Side-chain changes in a minibinder against a Megasphaera glycosyltransferase

The target is a glycosyltransferase family 2 protein from Megasphaera, possibly a single domain of it.

Target sequence: MNSIELSVITPAYNAGKTIGCCLDSLLQSVQQAPVESICVDDGSKDDTWDILQSYSKKYDCLRVFHKENGGVGSARSLGLSQANGNYVA

Starting minibinder, 91 residues: GKKLGIAFGHKDDKEVEKFYKGEIDYEEAGSYLAEFNEKDVDKLLKKIEKKVKKEIKDKKKAKKIVKVLNDMIDFFKKHPEIADFIYYSAN

Predicted structure:
């Protein structure tokens, strides 16, 4: 993606049962748009990080990050620091 | 109660920065919060569409971005139990 207008920032914590369904719905339109999806795993104890890594291998528009648990604010801050878009959501 | 919330804005906007640093909430950041009902979610979708079209001058790009945001909101509207979980972790 050479021109990113929007970075969609999604913190995730112990979302292993839901994050795949979420990404299946979202990434189809993301990959056709000037959008990147950024997911930040906030130190999940289930398979959330493994699922995120799997999806990032399939979708170039998805970037994933992993950190020690610090709460939603710390995960949001990391996502913002990594965002390439002019706009964030 | 828990709500569906979206904060859309320019990365360099001071209020957007404050929101992502946890210094202000969704209302102060110029975003919209919706209860999980059709009427309230529809208001959120219309507000977001208006903001995107105002900010993104390339109409083709704006349309695609609106599509992404609509798909995201539609997913969480249909799956409030998932939104509750992801929303809680994100906010």
């Amino acid at each position: 993606m050479n021109s990113i207008e929007l970075s969609v920032i999604t913190p995730a914590y112990n979302a292993g049962k839901t994050i795949g369904c979420c990404l299946d719905s979202l990434l189809q339109s993301v990959q056709q748009a000037p959008v990147e999806s950024i997911c930040v795993d906030d130190g999940s104890k289930d398979d959330t990080w493994d699922i995120l890594q799997s999806y990032s291998k399939k979708y170039d528009c998805l970037r994933v990050f992993h950190k020690e648990n610090g709460g939603v604010g710390s995960a949001r801050s990391l996502g913002l620091s990594q965002a390439n878009g002019n706009y964030v959501a | 109660g828990k709500k569906l919330g979206i904060a859309f804005g320019h990365k360099d906007d001071k209020e957007v920065e404050k929101f992502y640093k946890g210094e202000i909430d969704y209302e102060e950041a110029g975003s919209y919060l919706a209860e999980f009902n059709e009427k309230d979610v529809d208001k959120l979708l219309k507000k977001i569409e208006k903001k995107v079209k105002k900010e993104i001058k390339d109409k083709k790009k704006a349309k695609k971005i609106v599509k992404v945001l609509n798909d995201m909101i539609d997913f969480f509207k249909k799956h409030p139990e998932i939104a509750d979980f992801i929303y809680y972790s994100a906010n």

The site on the target includes the helix bearing Cys22 and Ser29, strand residues Leu6 and Tyr87 to Ala89, and a second helix bearing Arg76. All structures and binding effects described here are inferred by computation, not observed. Each trial makes one change to the working design, the best binder so far, and is judged against it.

1. Problem: What does p.Ile82Leu do in the binder's fourth helix? Solution: Predicted binding is weaker. Both side chains rest against target Thr18, so the contacts do not explain the loss. These isomers branch at different carbons, and isoleucine's shape may fit better. Ile82 stays.

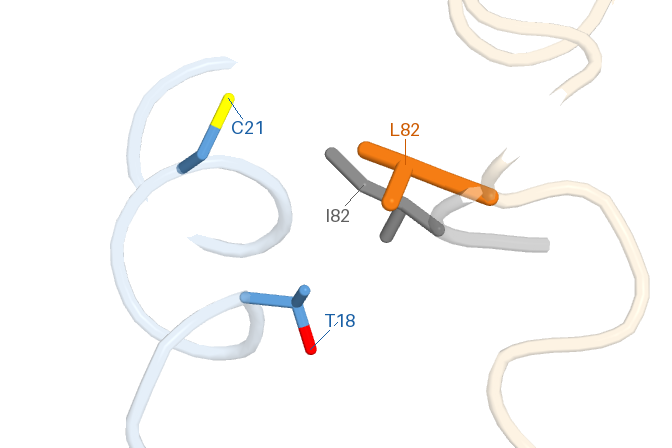
The p.Ile82Leu change beside target Thr18 and Cys21, with the old side chain gray, the new one orange and target residues blue. Here and below, any dashes link polar atoms that lie close in one sampled model; some don't hold up in repeat predictions, and the text doesn't count them.

2. Problem: How does p.Ala7Ile, in a loop near the binder's N-terminus, fare? Solution: The predicted effect is positive. Like alanine, isoleucine only grazes target Val88 and Ala89, but binder Lys11 now also leans on target Asn86. The branched side chain may steady this stretch beside the target's strand. Ile7 joins the working design.

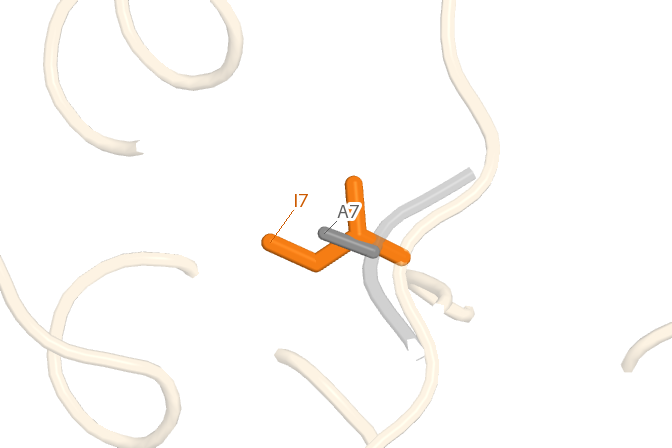
The p.Ala7Ile change, with no target residue close enough to draw.

3. Problem: What follows when p.Tyr26Phe removes a hydroxyl from a binder loop? Solution: The change is predicted to be harmless. Either ring just brushes target Arg76, so the hydroxyl seems to add little. Binder Lys11 loses touch with target Gly85 at no evident cost. With nothing gained, Tyr26 remains.

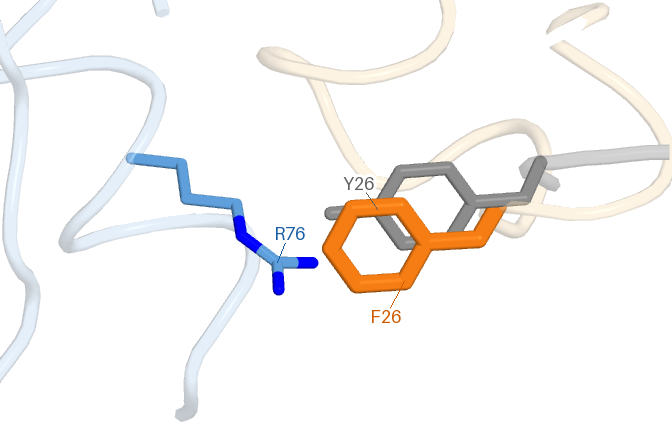
The p.Tyr26Phe change near target Arg76.

4. Problem: What is the effect of p.Lys64Ile in the binder's third helix? Solution: It is expected to reduce affinity. Lysine lies along target Ala33 and Pro34 and hydrogen-bonds to the backbone of Gln32. Isoleucine, shorter and lacking a side-chain donor, keeps only Ala33. This target loop probably suits a long chain with a polar tip, and Lys64 is retained.

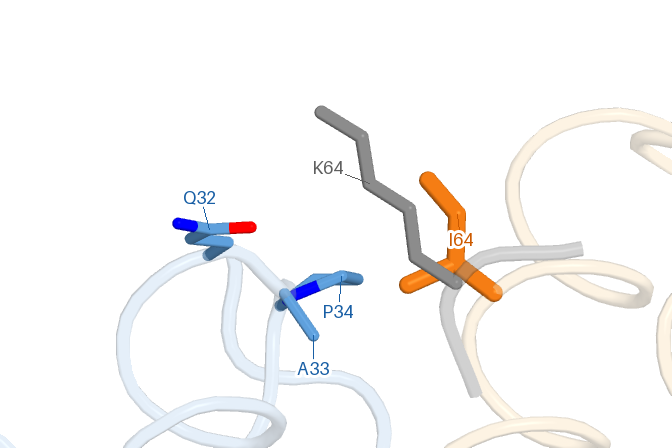
The p.Lys64Ile change with target Gln32, Ala33 and Pro34.

5. Problem: One turn along that helix, what comes of p.Lys67Tyr? Solution: Predicted binding is essentially unchanged. Lysine hardly reaches target Ser29, whereas tyrosine settles against it. A ring on a small polar residue may bury too little greasy surface to matter. The working design keeps Lys67.

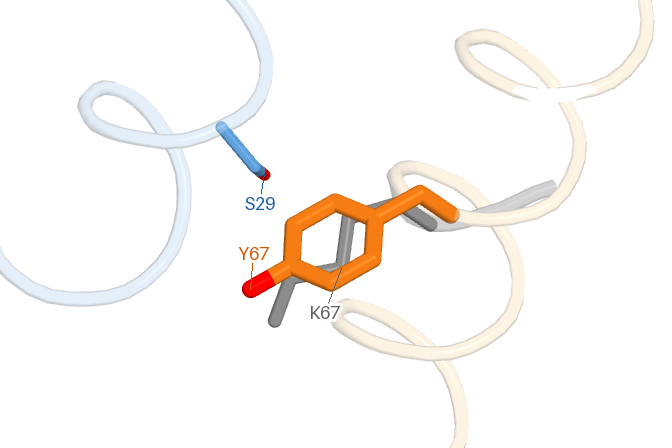
The p.Lys67Tyr change beside target Ser29.

6. Problem: How does the binder respond to p.Asp84Met in its fourth helix? Solution: The predicted effect is neutral. Neither the acid nor the hydrophobic methionine makes lasting contact with the target, which probably explains the indifference. Asp84 stays.

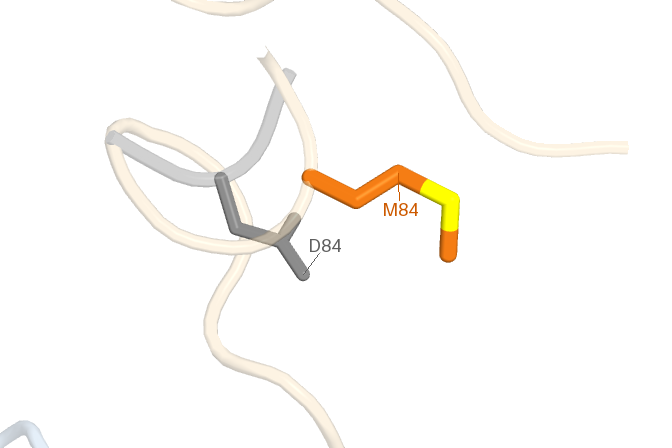
The p.Asp84Met change, with no target residue within drawing range.

7. Problem: What happens with p.Val68Trp in the binder's third helix? Solution: The modelled interaction gets weaker. Valine nestles among target Ser29, Val30 and Val35. Tryptophan reaches Leu6 and Val8 but gives up Val35, while binder Ile65 leaves target Glu5 and binder Glu55 alters its hydrogen bonding to target Tyr87. The bulky indole seems to disturb its neighbours, so Val68 is kept.

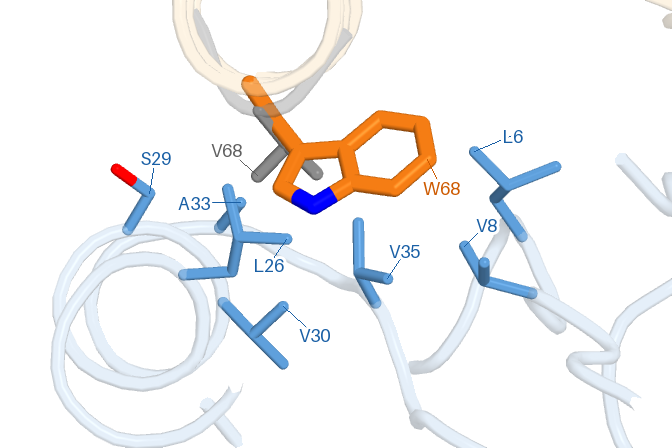
The p.Val68Trp change among target Leu6, Val8, Leu26, Ser29, Val30, Ala33 and Val35.

8. Problem: What does p.Leu69Glu do at the next binder position? Solution: The predicted effect is strongly negative. Leucine sits against target Leu6, while the glutamate variant yields no reliable bound arrangement from which to read contacts. A likely cause is the cost of stripping water from a charged group in a hydrophobic spot. Leu69 stays.

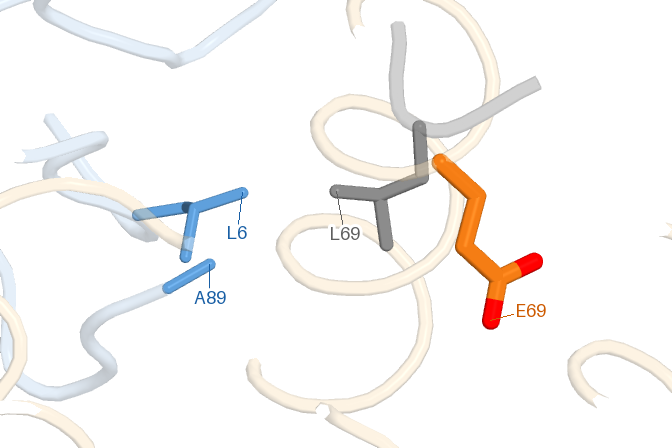
The p.Leu69Glu variant overlaid on the earlier design's pose, with target Leu6 and Ala89.

9. Problem: What results from p.Glu38Asp, which shortens an acid in the binder's second helix? Solution: It is expected to enhance affinity. Neither residue touches the target consistently, and the only difference at the interface is that binder Lys11 leaves target Gly85. The contacts do not account for the gain, which might arise within the binder's own fold. Asp38 joins Ile7 in the working design.

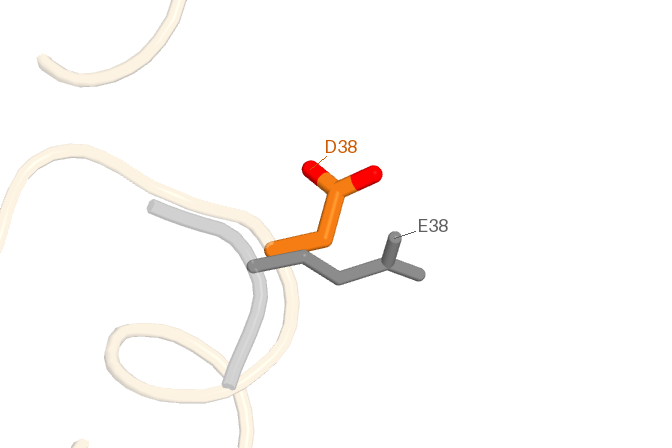
The p.Glu38Asp change, with no target residue near enough to show.

10. Problem: With Ile7 and Asp38 in place, how does p.Ile82Leu fare? Solution: It is predicted to be harmful, as in trial 1. Leucine again preserves the contact with target Thr18. The repeat supports a preference for isoleucine's shape without revealing its cause, and Ile82 remains.

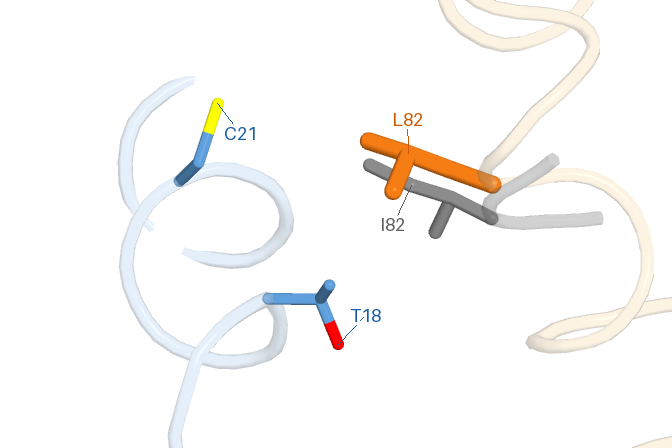
The p.Ile82Leu change in the updated binder, with target Thr18 and Cys21.

11. Problem: What is the effect of p.Leu69His in the binder's third helix? Solution: Predicted binding is far weaker. Histidine loses leucine's contact with target Leu6 and finds no stable partner. The binder shifts: its His10 and Lys11 stop resting on target Asn86, and its Asp71 replaces Glu55 in hydrogen bonding to target Tyr87. Together with trial 8, this suggests that the position needs a nonpolar side chain. Leu69 is retained.

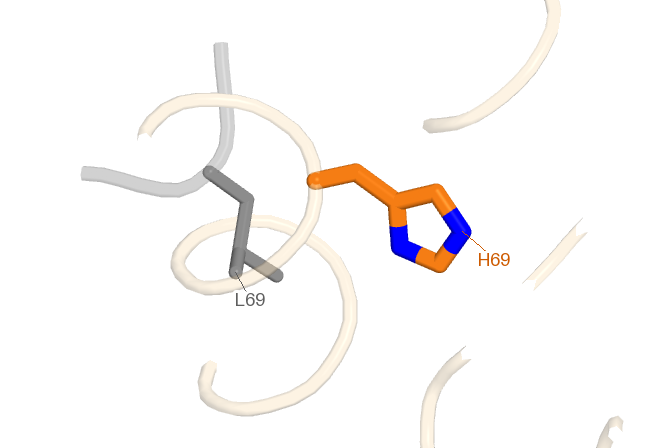
The p.Leu69His change, with the old binder overlaid on the new pose and no target residue close enough to draw.

12. Problem: What follows from p.Tyr20Phe in the binder's first helix? Solution: The modelled interaction stays about the same. Both rings lie against target Ile9, Arg76, Leu80 and Val88, and the backbone hydrogen bond to target Ser77 persists. Phenylalanine loses the hydrogen bond to the backbone of target Ala89 but nestles against that residue instead. The ring therefore seems more important than the hydroxyl. Tyr20 stays.

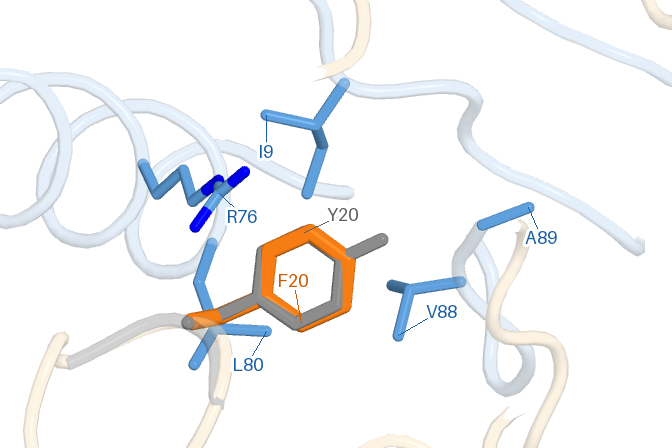
The p.Tyr20Phe change among target Ile9, Arg76, Leu80, Val88 and Ala89.

13. Problem: What does p.Phe75Ser do in the binder's third helix? Solution: The predicted effect is negative. Phenylalanine covers target Cys21, Cys22 and Ser25, whereas serine merely skims the latter two. Binder His79, Phe85 and Tyr87 gain contacts with target Cys21, Thr18 and Tyr13, respectively, but apparently cannot replace the broad nonpolar ring. Phe75 is kept.

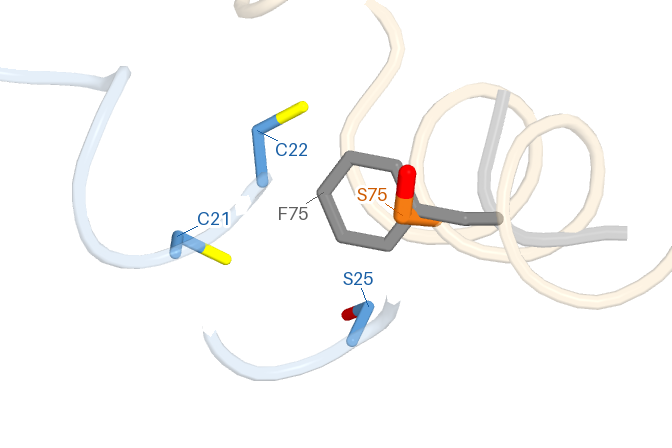
The p.Phe75Ser change facing target Cys21, Cys22 and Ser25.

14. Problem: How does p.His10Asn, in the binder's N-terminal loop, turn out? Solution: Predicted binding weakens. Histidine spans target Asn86 and Tyr87, while asparagine reaches only Tyr87. Binder Lys11 also stops leaning on Asn86, though it gains a hydrogen bond to the backbone of target Ala83. The larger, flat imidazole probably seats this loop better, and His10 remains.

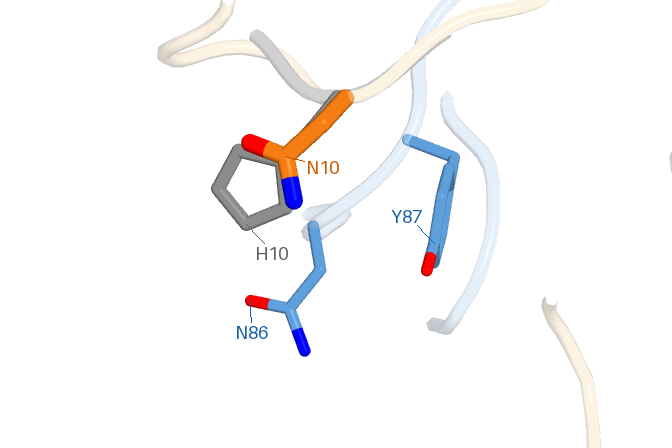
The p.His10Asn change beside target Asn86 and Tyr87.

15. Problem: What does p.Val68Trp do now that the binder carries Asp38? Solution: It is expected to reduce affinity sharply. Tryptophan again trades target Val35 for Leu6 and Val8, and this time binder Leu69 loses its hold on target Leu6. The indole plausibly crowds out a neighbour that trials 8 and 11 found sensitive. Val68 stays.

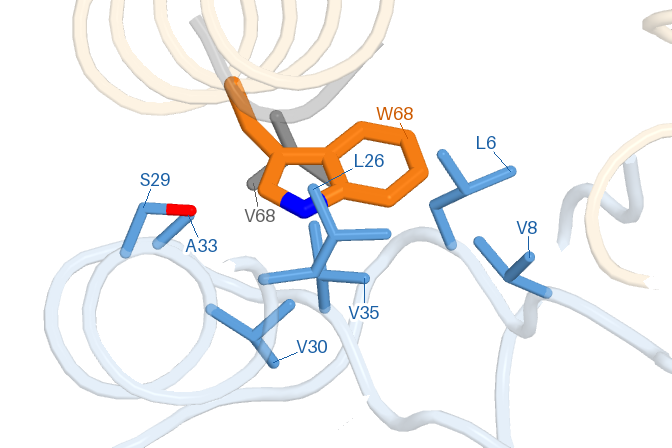
The p.Val68Trp change in the updated binder, with target Leu6, Val8, Leu26, Ser29, Val30, Ala33 and Val35.

16. Problem: What comes of p.Phe19Gln in the binder's first helix? Solution: The change is predicted to be harmful. Phenylalanine lies against target Arg76, but glutamine makes no lasting target contact, and binder Tyr20 loses its backbone hydrogen bond to target Ser77. An aromatic face suits arginine's long chain and flat, charged head, and may help position this helix. Phe19 is retained.

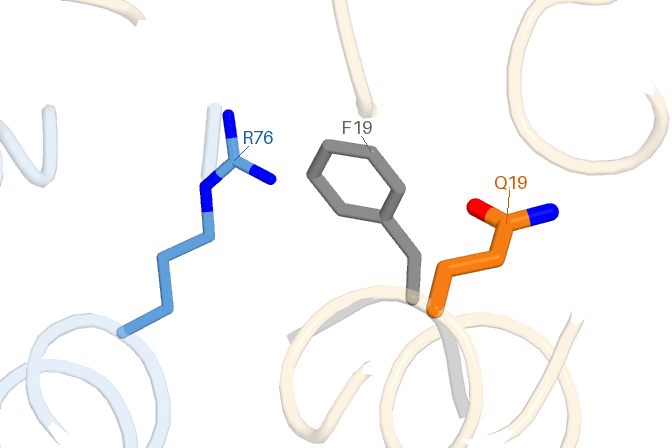
The p.Phe19Gln change next to target Arg76.

The best design overall carries p.Ala7Ile and p.Glu38Asp. Its predicted binding is far stronger than that of the starting design, and its interface is modelled with confidence.

Final sequence: GKKLGIIFGHKDDKEVEKFYKGEIDYEEAGSYLAEFNDKDVDKLLKKIEKKVKKEIKDKKKAKKIVKVLNDMIDFFKKHPEIADFIYYSAN

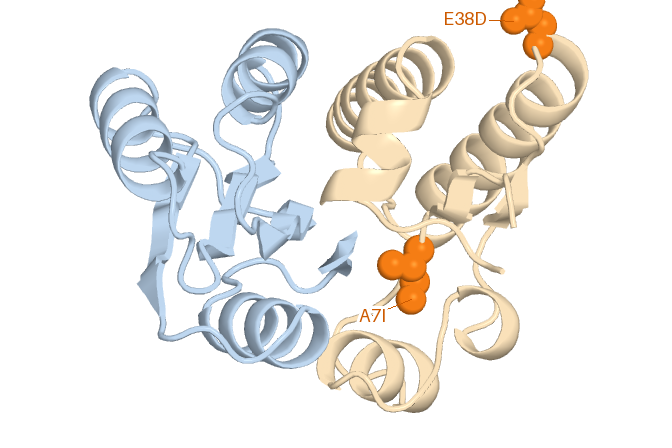
The final complex, with the target pale blue, the binder pale orange and the side chains that differ from the start as orange spheres.

Against this target, the predictions favor well-fitted nonpolar side chains on the binder's third helix: leucine at 69 against target Leu6, compact valine at 68 beside target Val30 and Val35, and phenylalanine at 75 over target Cys21 and Cys22. They also favor aromatic rings at binder positions 19 and 20 near target Arg76, with the hydroxyl at 20 optional. Binder Lys64 suits the target's Gln32 to Pro34 loop, and binder Ile82 is preferred to leucine at target Thr18.

Along target Asn86 to Ala89, the models favor binder Ile7 and His10, flanking or adjoining the backbone hydrogen bonds made by binder Gly9 and Lys11. Binder Asp38 is preferred for reasons the contacts leave open, while positions 26, 67 and 84 tolerate the changes tried. The predictions argue against polar or charged residues at 69, bulk at 68, a short hydrophobe at 64, and giving up the rings at 10, 19 and 75.